The target was 2-amino-4-hydroxy-6-hydroxymethyldihydropteridine pyrophosphokinase from Opitutae: MSPIVRQALLSAGSNLGDRAAVLCDAMERLRTMPGILNLEMSGLFETDPVGLTDQPRFLNLAAGVATALSPETLLEMLQSIETEFGRERSVRWGPRTLDLDLLAYEGEVRASPGLTLPHPRLFERAFVLVPLRELLARPSFQRPAWDALRAQVAQPLADESGVWQLGCAPER

The starting binder was a nanobody of 114 residues: QVQLVESGGGLVQAEGSLRLSCLVSGDVSNYILMGWYRQAPGKQREFVARITNRGYATYADSVRGRFTISKDNSKKTLYLQMGSLQPEDTAVYYCRLLADEPYWGQGTQVTVSS

A model of the two together, with the target as the first chain:
């Protein structure tokens, strides 16, 4: 009996160092992790930092993974990847090397302090919403399970001017 | 079936050292991370240390600089080297492996006398 494979949606961001390389390396790390069967990422987006106007700009992307891991196990996997990349932050607090957030998991709802799905701020942040909108428009994400989410993210925020798309592949 | 068996616990005087081992057996060749947790009498189980699949370690603040987590993939064994032990380190120590789901060992008692 094969485990049931679901799609999960995540957000990734970086504002320290070679941001594009960090994001690409993180997605490759995730693609090769146990229990990840497929990964597709959006294009790269540059975004203004939320809250503090003098922080470096972020690069952001959205990604979808196919997995049979539970949402809780997947979250712990994402956190382990953040840990591996976060070793470069030992010198100070502030800009982060890598942020990974679990946004949604097909057919699952969570409402606990450690995991809320769909992510509670998914619809409030242009740097999450804009890349996710681009991802969900792709053929791989036309599943009925995403219809409600796709309709919700299609509605623009009042101000998305701080988020703009770059090319799909980083120049290295 | 995945099984985790801890060993190396015991009674030790304050400022002493112990090395805990956790042997992983069964059909699990891929994992996300491994780690150690502990539970003192009357307290909740708490995180001690973990090591990712790629070998990066993270520690609770209370043990940082005194404990070292490591693994030997060829022996399928996780280690916790505990130095500068204090009475507050007294607890049952549990090995944990996260793969498709979390797996736990039965625990090994560590007692630090003053």
């Amino acid at each position: 009996m094969s485990p049931i494979v679901r799609q999960a949606l995540l957000s990734a961001g970086s504002n320290l160092g070679d941001r594009a390389a960090v994001l690409c390396d993180a997605m490759e790390r995730l693609r090769t992790m146990p229990g990840i069967l497929n990964l597709e990422m959006s294009g790269l987006f540059e975004t203004d930092p939320v809250g503090l106007t003098d922080q470096p700009r972020f690069l952001n992307l959205a990604a979808g993974v196919a997995t049979a891991l539970s949402p809780e196990t997947l979250l712990e996997m994402l956190q382990s990847i953040e840990t591996e990349f976060g070793r470069e932050r030992s010198v100070r607090w502030g800009p982060r090397t890598l942020d990974l957030d679990l946004l949604a998991y097909e057919g699952e709802v969570r409402a606990s302090p450690g995991l809320t799905l769909p992510h509670p701020r998914l619809f409030e942040r242009a740097f999450v919403l804009v890349p996710l909108r681009e991802l969900l428009a792709r053929p791989s994400f036309q599943r009925p399970a995403w219809d409600a989410l796709r309709a919700q993210v299609a509605q623009p925020l009042a101000d998305e001017s701080g988020v703009w798309q770059l090319g799909c592949a980083p120049e290295r | 079936q995945v099984q985790l068996v801890e060993s190396g616990g015991g009674l030790v005087q304050a400022e002493g050292s112990l090395r805990l081992s956790c042997l992983v057996s069964g059909d699990v060749s891929n994992y996300i991370l491994m780690g150690w947790y502990r539970q003192a009498p009357g307290k909740q189980r708490e995180f001690v240390a973990r090591i990712t699949n790629r070998g990066y370690a993270t520690y609770a603040d209370s043990v940082r600089g005194r404990f070292t987590i490591s693994k030997d993939n060829s022996k399928k064994t996780l280690y916790l080297q505990m130095g500068s032990l204090q009475p507050e380190d007294t607890a049952v120590y549990y090995c944990r492996l996260l793969a498709d789901e979390p797996y736990w060992g039965q625990g090994t008692q560590v007692t630090v006398s003053s």

Residues are numbered sequentially along each chain, not by an antibody scheme. All structures and changes in binding were computed, and none was confirmed by measurement.

The site on the target comprised the helical residues Arg29, Thr73, Glu76, Met77, Gln79, Ser80, Thr83 and Glu84, and the loop residues Met33, Pro34, Leu69 and Arg87. In the starting binder, CDR1 lay against Met33, Pro34 and Met77, CDR2 against Arg29, Ser80 and Glu84, and CDR3 against Thr73 and Glu76. Each candidate carried one swap and was compared with the template, meaning the best design up to that point.

Following Tyr56Glu, the target was predicted to be bound far worse than by the template. In CDR2, Tyr56 had rested against target Glu84, whereas the candidate could not be placed reliably on the target. Exchanging an aromatic ring for a carboxylate probably removed packing and brought two negative charges together. Tyr56 was retained.

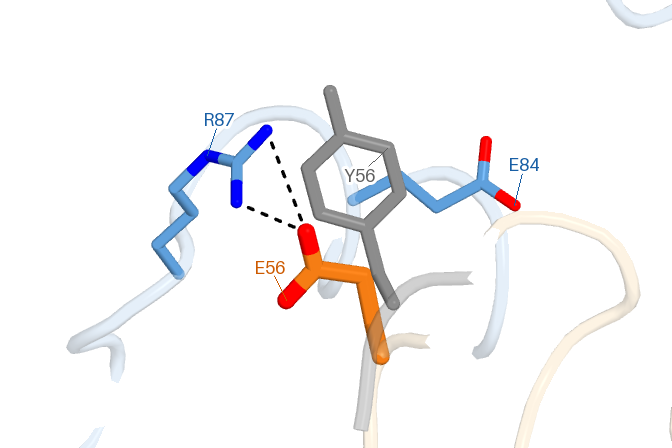
Tyr56Glu is shown near target Glu84 and Arg87, with the old side chain gray, the new one orange and target residues blue. These views use one predicted model apiece and draw its polar contacts as dashes; the description keeps to bonds found in a majority of the models.

With Asp100Gly in place, the modelled binder engaged the target less well than the template did. Asp100, in CDR3, had only grazed target Leu69 and Thr73, and the glycine candidate had no dependable binding geometry. Such light contacts did not explain the loss, although glycine may have loosened the loop. The swap was dropped.

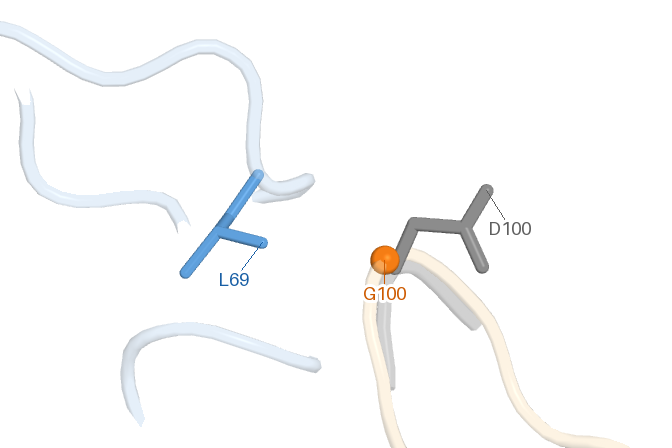
Asp100Gly is shown beside target Leu69.

Arg96Phe greatly impaired predicted binding and was also discarded. Arg96, in CDR3, had formed a salt bridge with target Glu76, and with phenylalanine there no convincing complex emerged. A neutral ring cannot supply the positive charge that complements a carboxylate, which suggested that this ion pair was an important anchor.

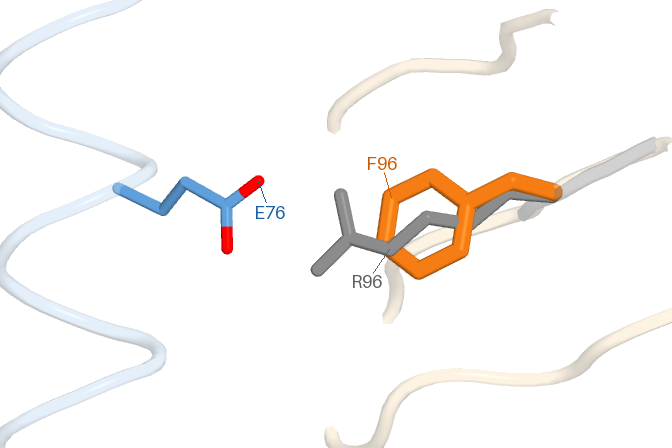
Arg96Phe is superimposed on the template's pose, next to target Glu76.

The computed interface after Asp100Lys was plausibly less stable than the template's, so aspartate stayed. Its faint contacts with target Leu69 and Thr73 gave way to an uncertain placement of the binder. Since both glycine and lysine fared worse, the short acidic side chain may have helped to shape CDR3.

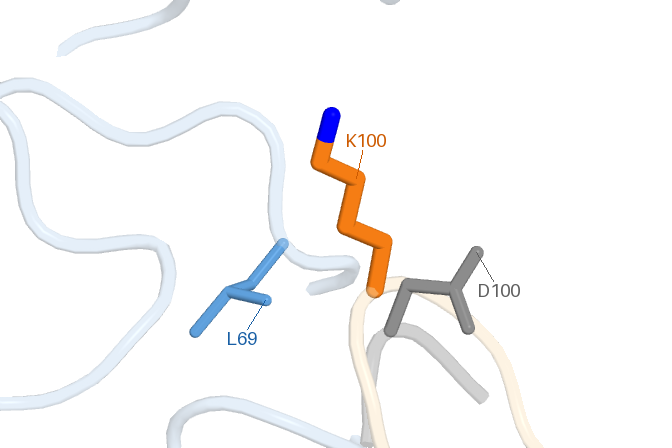
Asp100Lys is shown with target Leu69.

The Ala99Gly mutant was expected to bind less avidly than the template and was set aside. Like its CDR3 neighbor, Ala99 had just brushed target Leu69 and Thr73, and the candidate's contacts could not be assigned with confidence. Removing a methyl group gives the backbone more freedom, which may have raised the cost of ordering the loop.

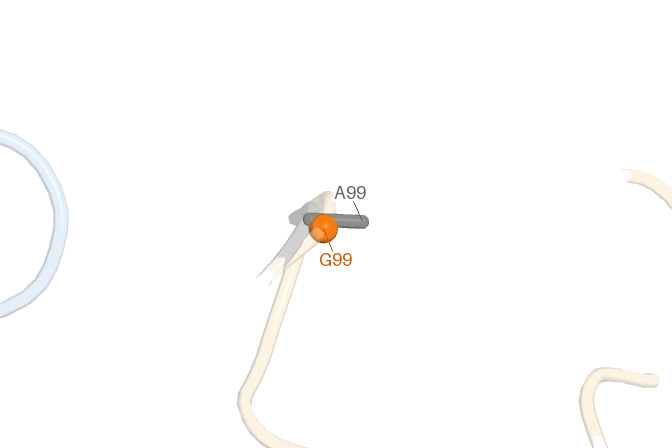
Ala99Gly is shown with no target residue close enough to be drawn.

According to the prediction, Tyr31Leu made the binder far worse at holding the target. Tyr31, in CDR1, had made only marginal contact with target Pro34, yet the leucine candidate found no well-defined position. Direct contact did not account for so large a loss; the ring may instead have supported the loop carrying binder Asn30 and Ile32. The template was unchanged.

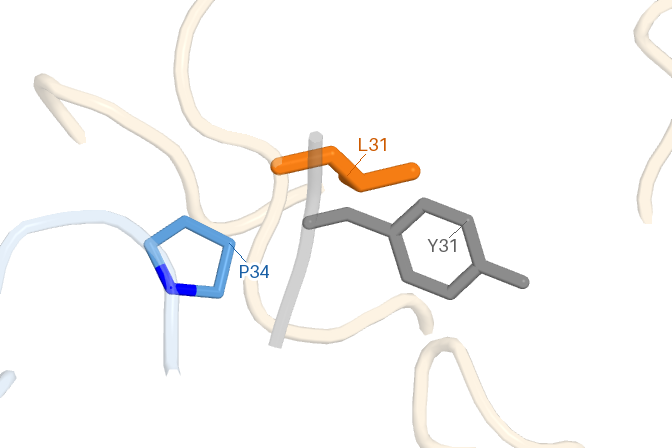
Tyr31Leu is shown beside target Pro34.

Following Asn53Glu, the target was predicted to be bound better than by the template. Asn53, in CDR2, had scarcely reached target Arg29 and Glu84. Glutamate formed a salt bridge with Arg29, and binder Thr52 gained packing against target Thr83. These gains apparently outweighed the cost of placing a negative charge near Glu84. The candidate became the template.

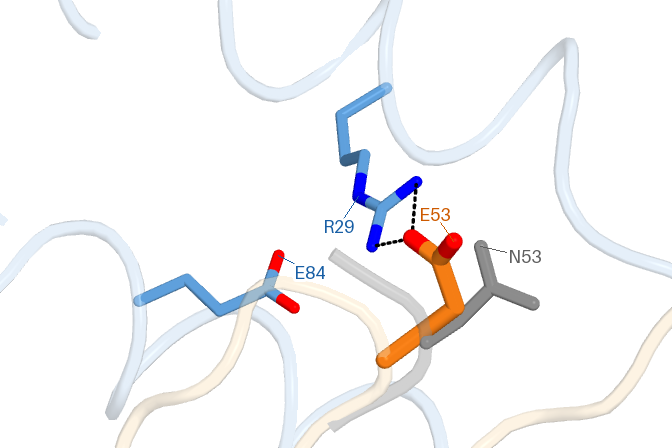
Asn53Glu is shown with target Arg29 and Glu84.

With Tyr56Leu in place, predicted engagement of the target was far poorer than with the new template. Tyrosine had packed against target Glu84, while leucine lay against Thr83, Glu84 and Arg87. Wider contact was thus no guarantee of a better design. Taken with the glutamate result, this suggested a need for tyrosine's flat ring or its hydroxyl group, and Tyr56 was kept.

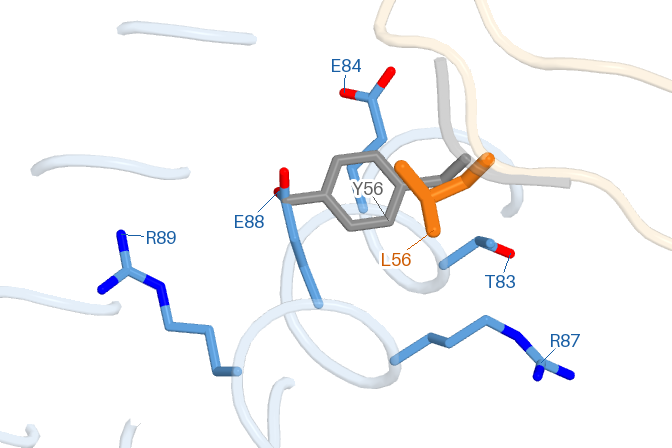
Tyr56Leu is shown among target Thr83, Glu84, Arg87, Glu88 and Arg89.

Arg54Tyr severely weakened computed binding and was not carried forward. In CDR2, Arg54 had lain against target Arg29 and Glu84, with a backbone hydrogen bond to the latter. Tyrosine removed the like-charge pairing with Arg29, but left no trustworthy model of the complex. Arginine's flexible reach, or its charge near Glu84, was presumably worth more than the repulsion cost.

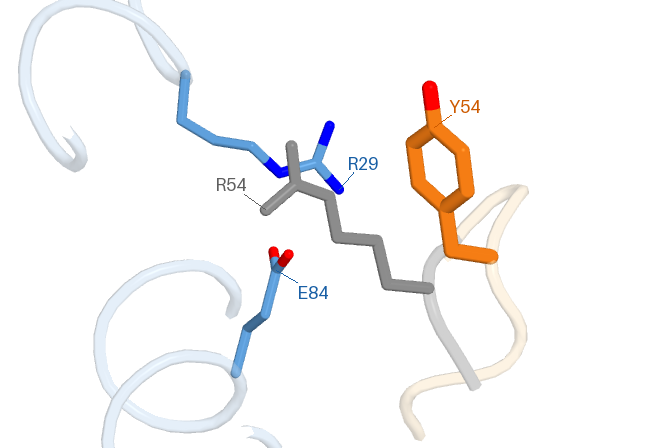
Arg54Tyr is shown with target Arg29 and Glu84.

The modelled interface after Ala57Pro was plausibly more stable than the template's. Ala57, in CDR2, had made no consistent contact, and proline only skimmed target Thr83, too little to explain the gain. Because proline restricts the backbone, it may have held the loop in a shape suited to binding. Pro57 joined Glu53 in the template.

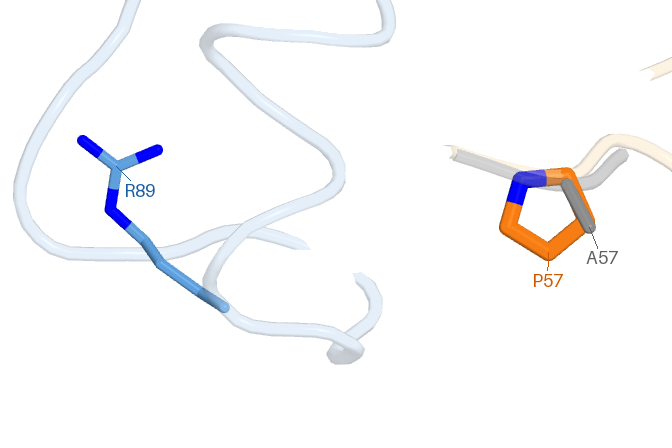
Ala57Pro is shown with target Arg89.

The Ile32Leu mutant was expected to bind far less avidly than the template. Ile32, in CDR1, had nestled against target Met33, Pro34 and Met77, while the leucine candidate could not be positioned with confidence. The two side chains are hydrophobic isomers, so the difference probably lay in shape: isoleucine branches nearer the backbone. Ile32 remained.

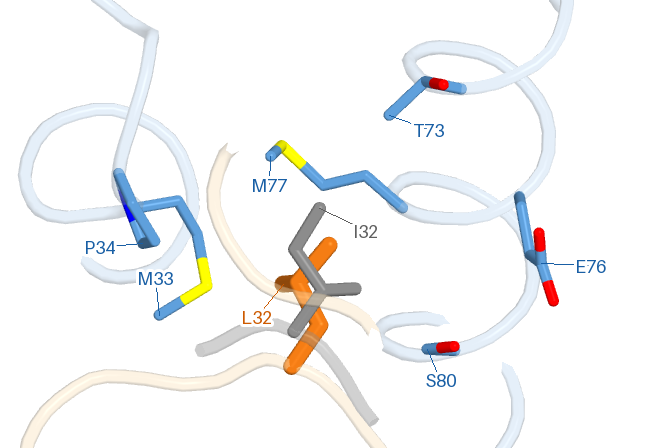
Ile32Leu is shown among target Met33, Pro34, Thr73, Glu76, Met77 and Ser80.

According to the prediction, Glu53Asp made the binder worse at holding the target. Aspartate preserved the salt bridge to target Arg29 and avoided the close approach to Glu84, but binder Ile32 lost its packing against target Pro34. The shorter side chain may have required a small shift of the binder to reach Arg29. The template kept glutamate.

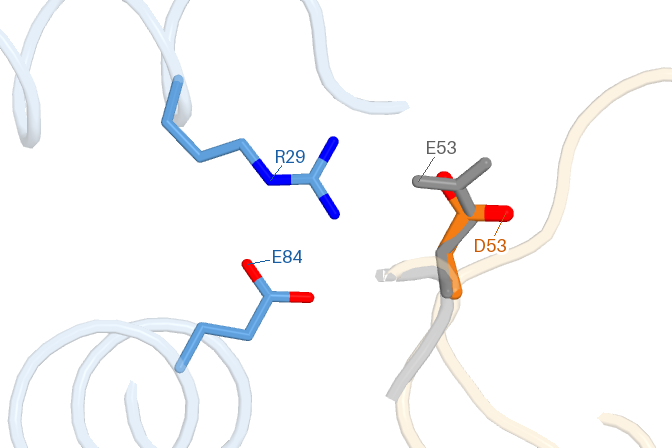
Glu53Asp is shown with target Arg29 and Glu84.

Following Thr58Asp, the target was predicted to be bound better than by the template. Thr58, in CDR2, had lightly touched target Thr83, whereas aspartate had no persistent partner, so its contacts offered no explanation. Longer-range attraction to target Arg87 was one possibility. Asp58 entered the template alongside Glu53 and Pro57.

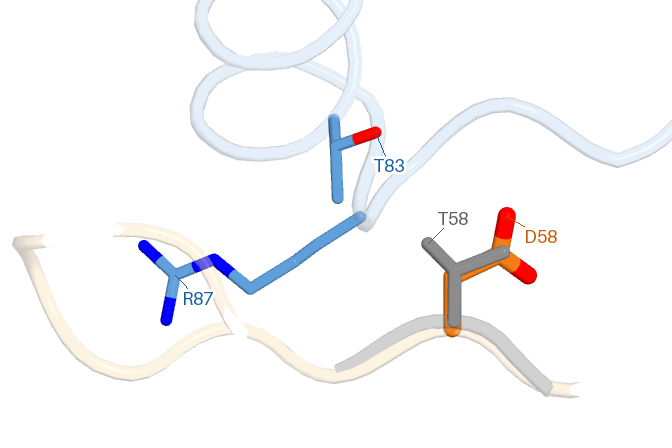
Thr58Asp is shown near target Thr83 and Arg87.

With Pro57Tyr in place, the modelled binder engaged the target far less well than the template did. Proline's glancing contact with target Thr83 gave way to a poorly defined complex. Tyrosine both lifted the backbone restraint and added bulk, and either might have disturbed CDR2. Proline, favored over alanine and tyrosine alike, was retained.

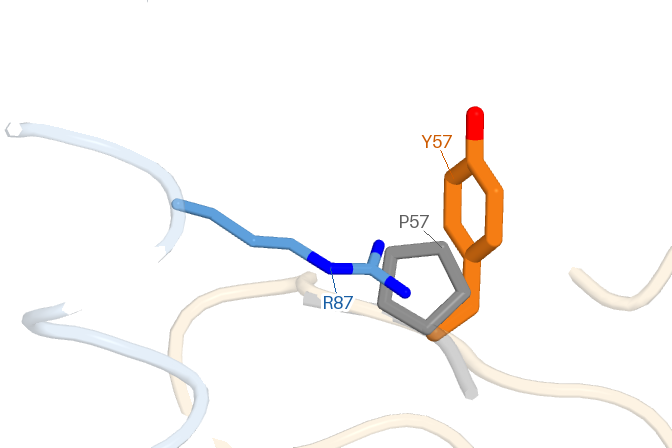
Pro57Tyr is shown beside target Arg87.

Ile32Leu, repeated on the template that now carried Asp58, again greatly impaired predicted binding and was rejected. Here isoleucine had packed against target Met33 and Met77, and leucine once more yielded no reliable placement. The gain in CDR2 apparently could not make up for a change of shape in CDR1.

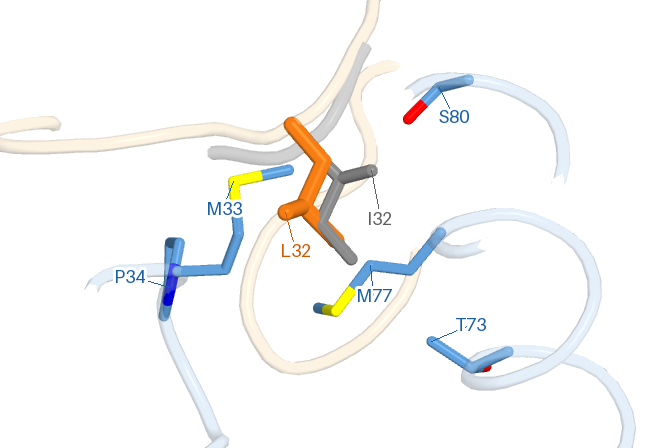
Ile32Leu is shown among target Met33, Pro34, Thr73, Met77 and Ser80.

The best design overall was Asn53Glu + Ala57Pro + Thr58Asp: QVQLVESGGGLVQAEGSLRLSCLVSGDVSNYILMGWYRQAPGKQREFVARITERGYPDYADSVRGRFTISKDNSKKTLYLQMGSLQPEDTAVYYCRLLADEPYWGQGTQVTVSS

It was predicted to bind far better than the starting nanobody, and its interface was modelled with confidence. All three swaps lay in CDR2, although only Glu53 made a substantial contact of its own.

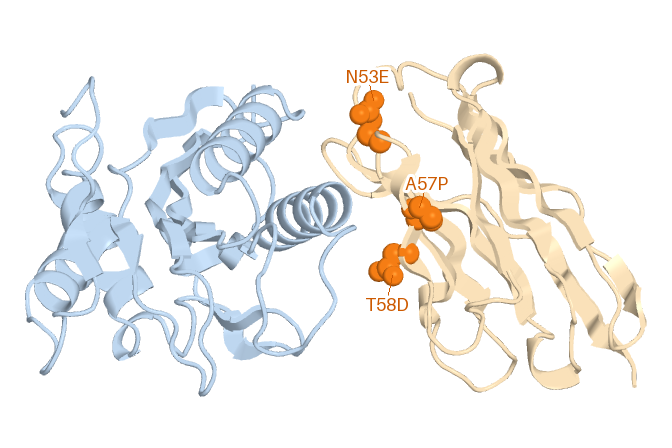
The whole final complex is shown with the target pale blue, the binder pale orange and the side chains of Asn53Glu + Ala57Pro + Thr58Asp as orange spheres.

For this target, the predictions favored a binder that used all three loops. In CDR1, they called for the β-branched Ile32 against target Met33 and Met77 and an aromatic Tyr31 beside it, with Asn30 resting on target Pro34. In CDR3, they favored a positive Arg96 opposite target Glu76, accompanied by the hydrophobic Leu98 against target Thr73 and Glu76.

In CDR2, the favored arrangement centered on target Glu84. Binder Thr52 hydrogen-bonded to it while also packing against target Ser80 and Thr83, and binder Arg54 contributed packing and a backbone hydrogen bond. Binder Tyr56 lay against both Glu84 and target Arg87, and hydrogen-bonded to the latter. Position 53 did best with an acid of glutamate's length facing target Arg29, while Pro57 and Asp58 seemed to help indirectly. Binder Asn30, Thr52 and Leu98 were never varied, so their roles rested on modelled contacts alone.

The predictions argued against aromatic replacements for binder Arg54 or Arg96, leucine at 31, 32 or 56, an acid at 56, tyrosine at 57, glycine at 99 or 100, and lysine at 100. They favored preserving side-chain shape at the established contacts, and treating with care even those loop residues that hardly met the target.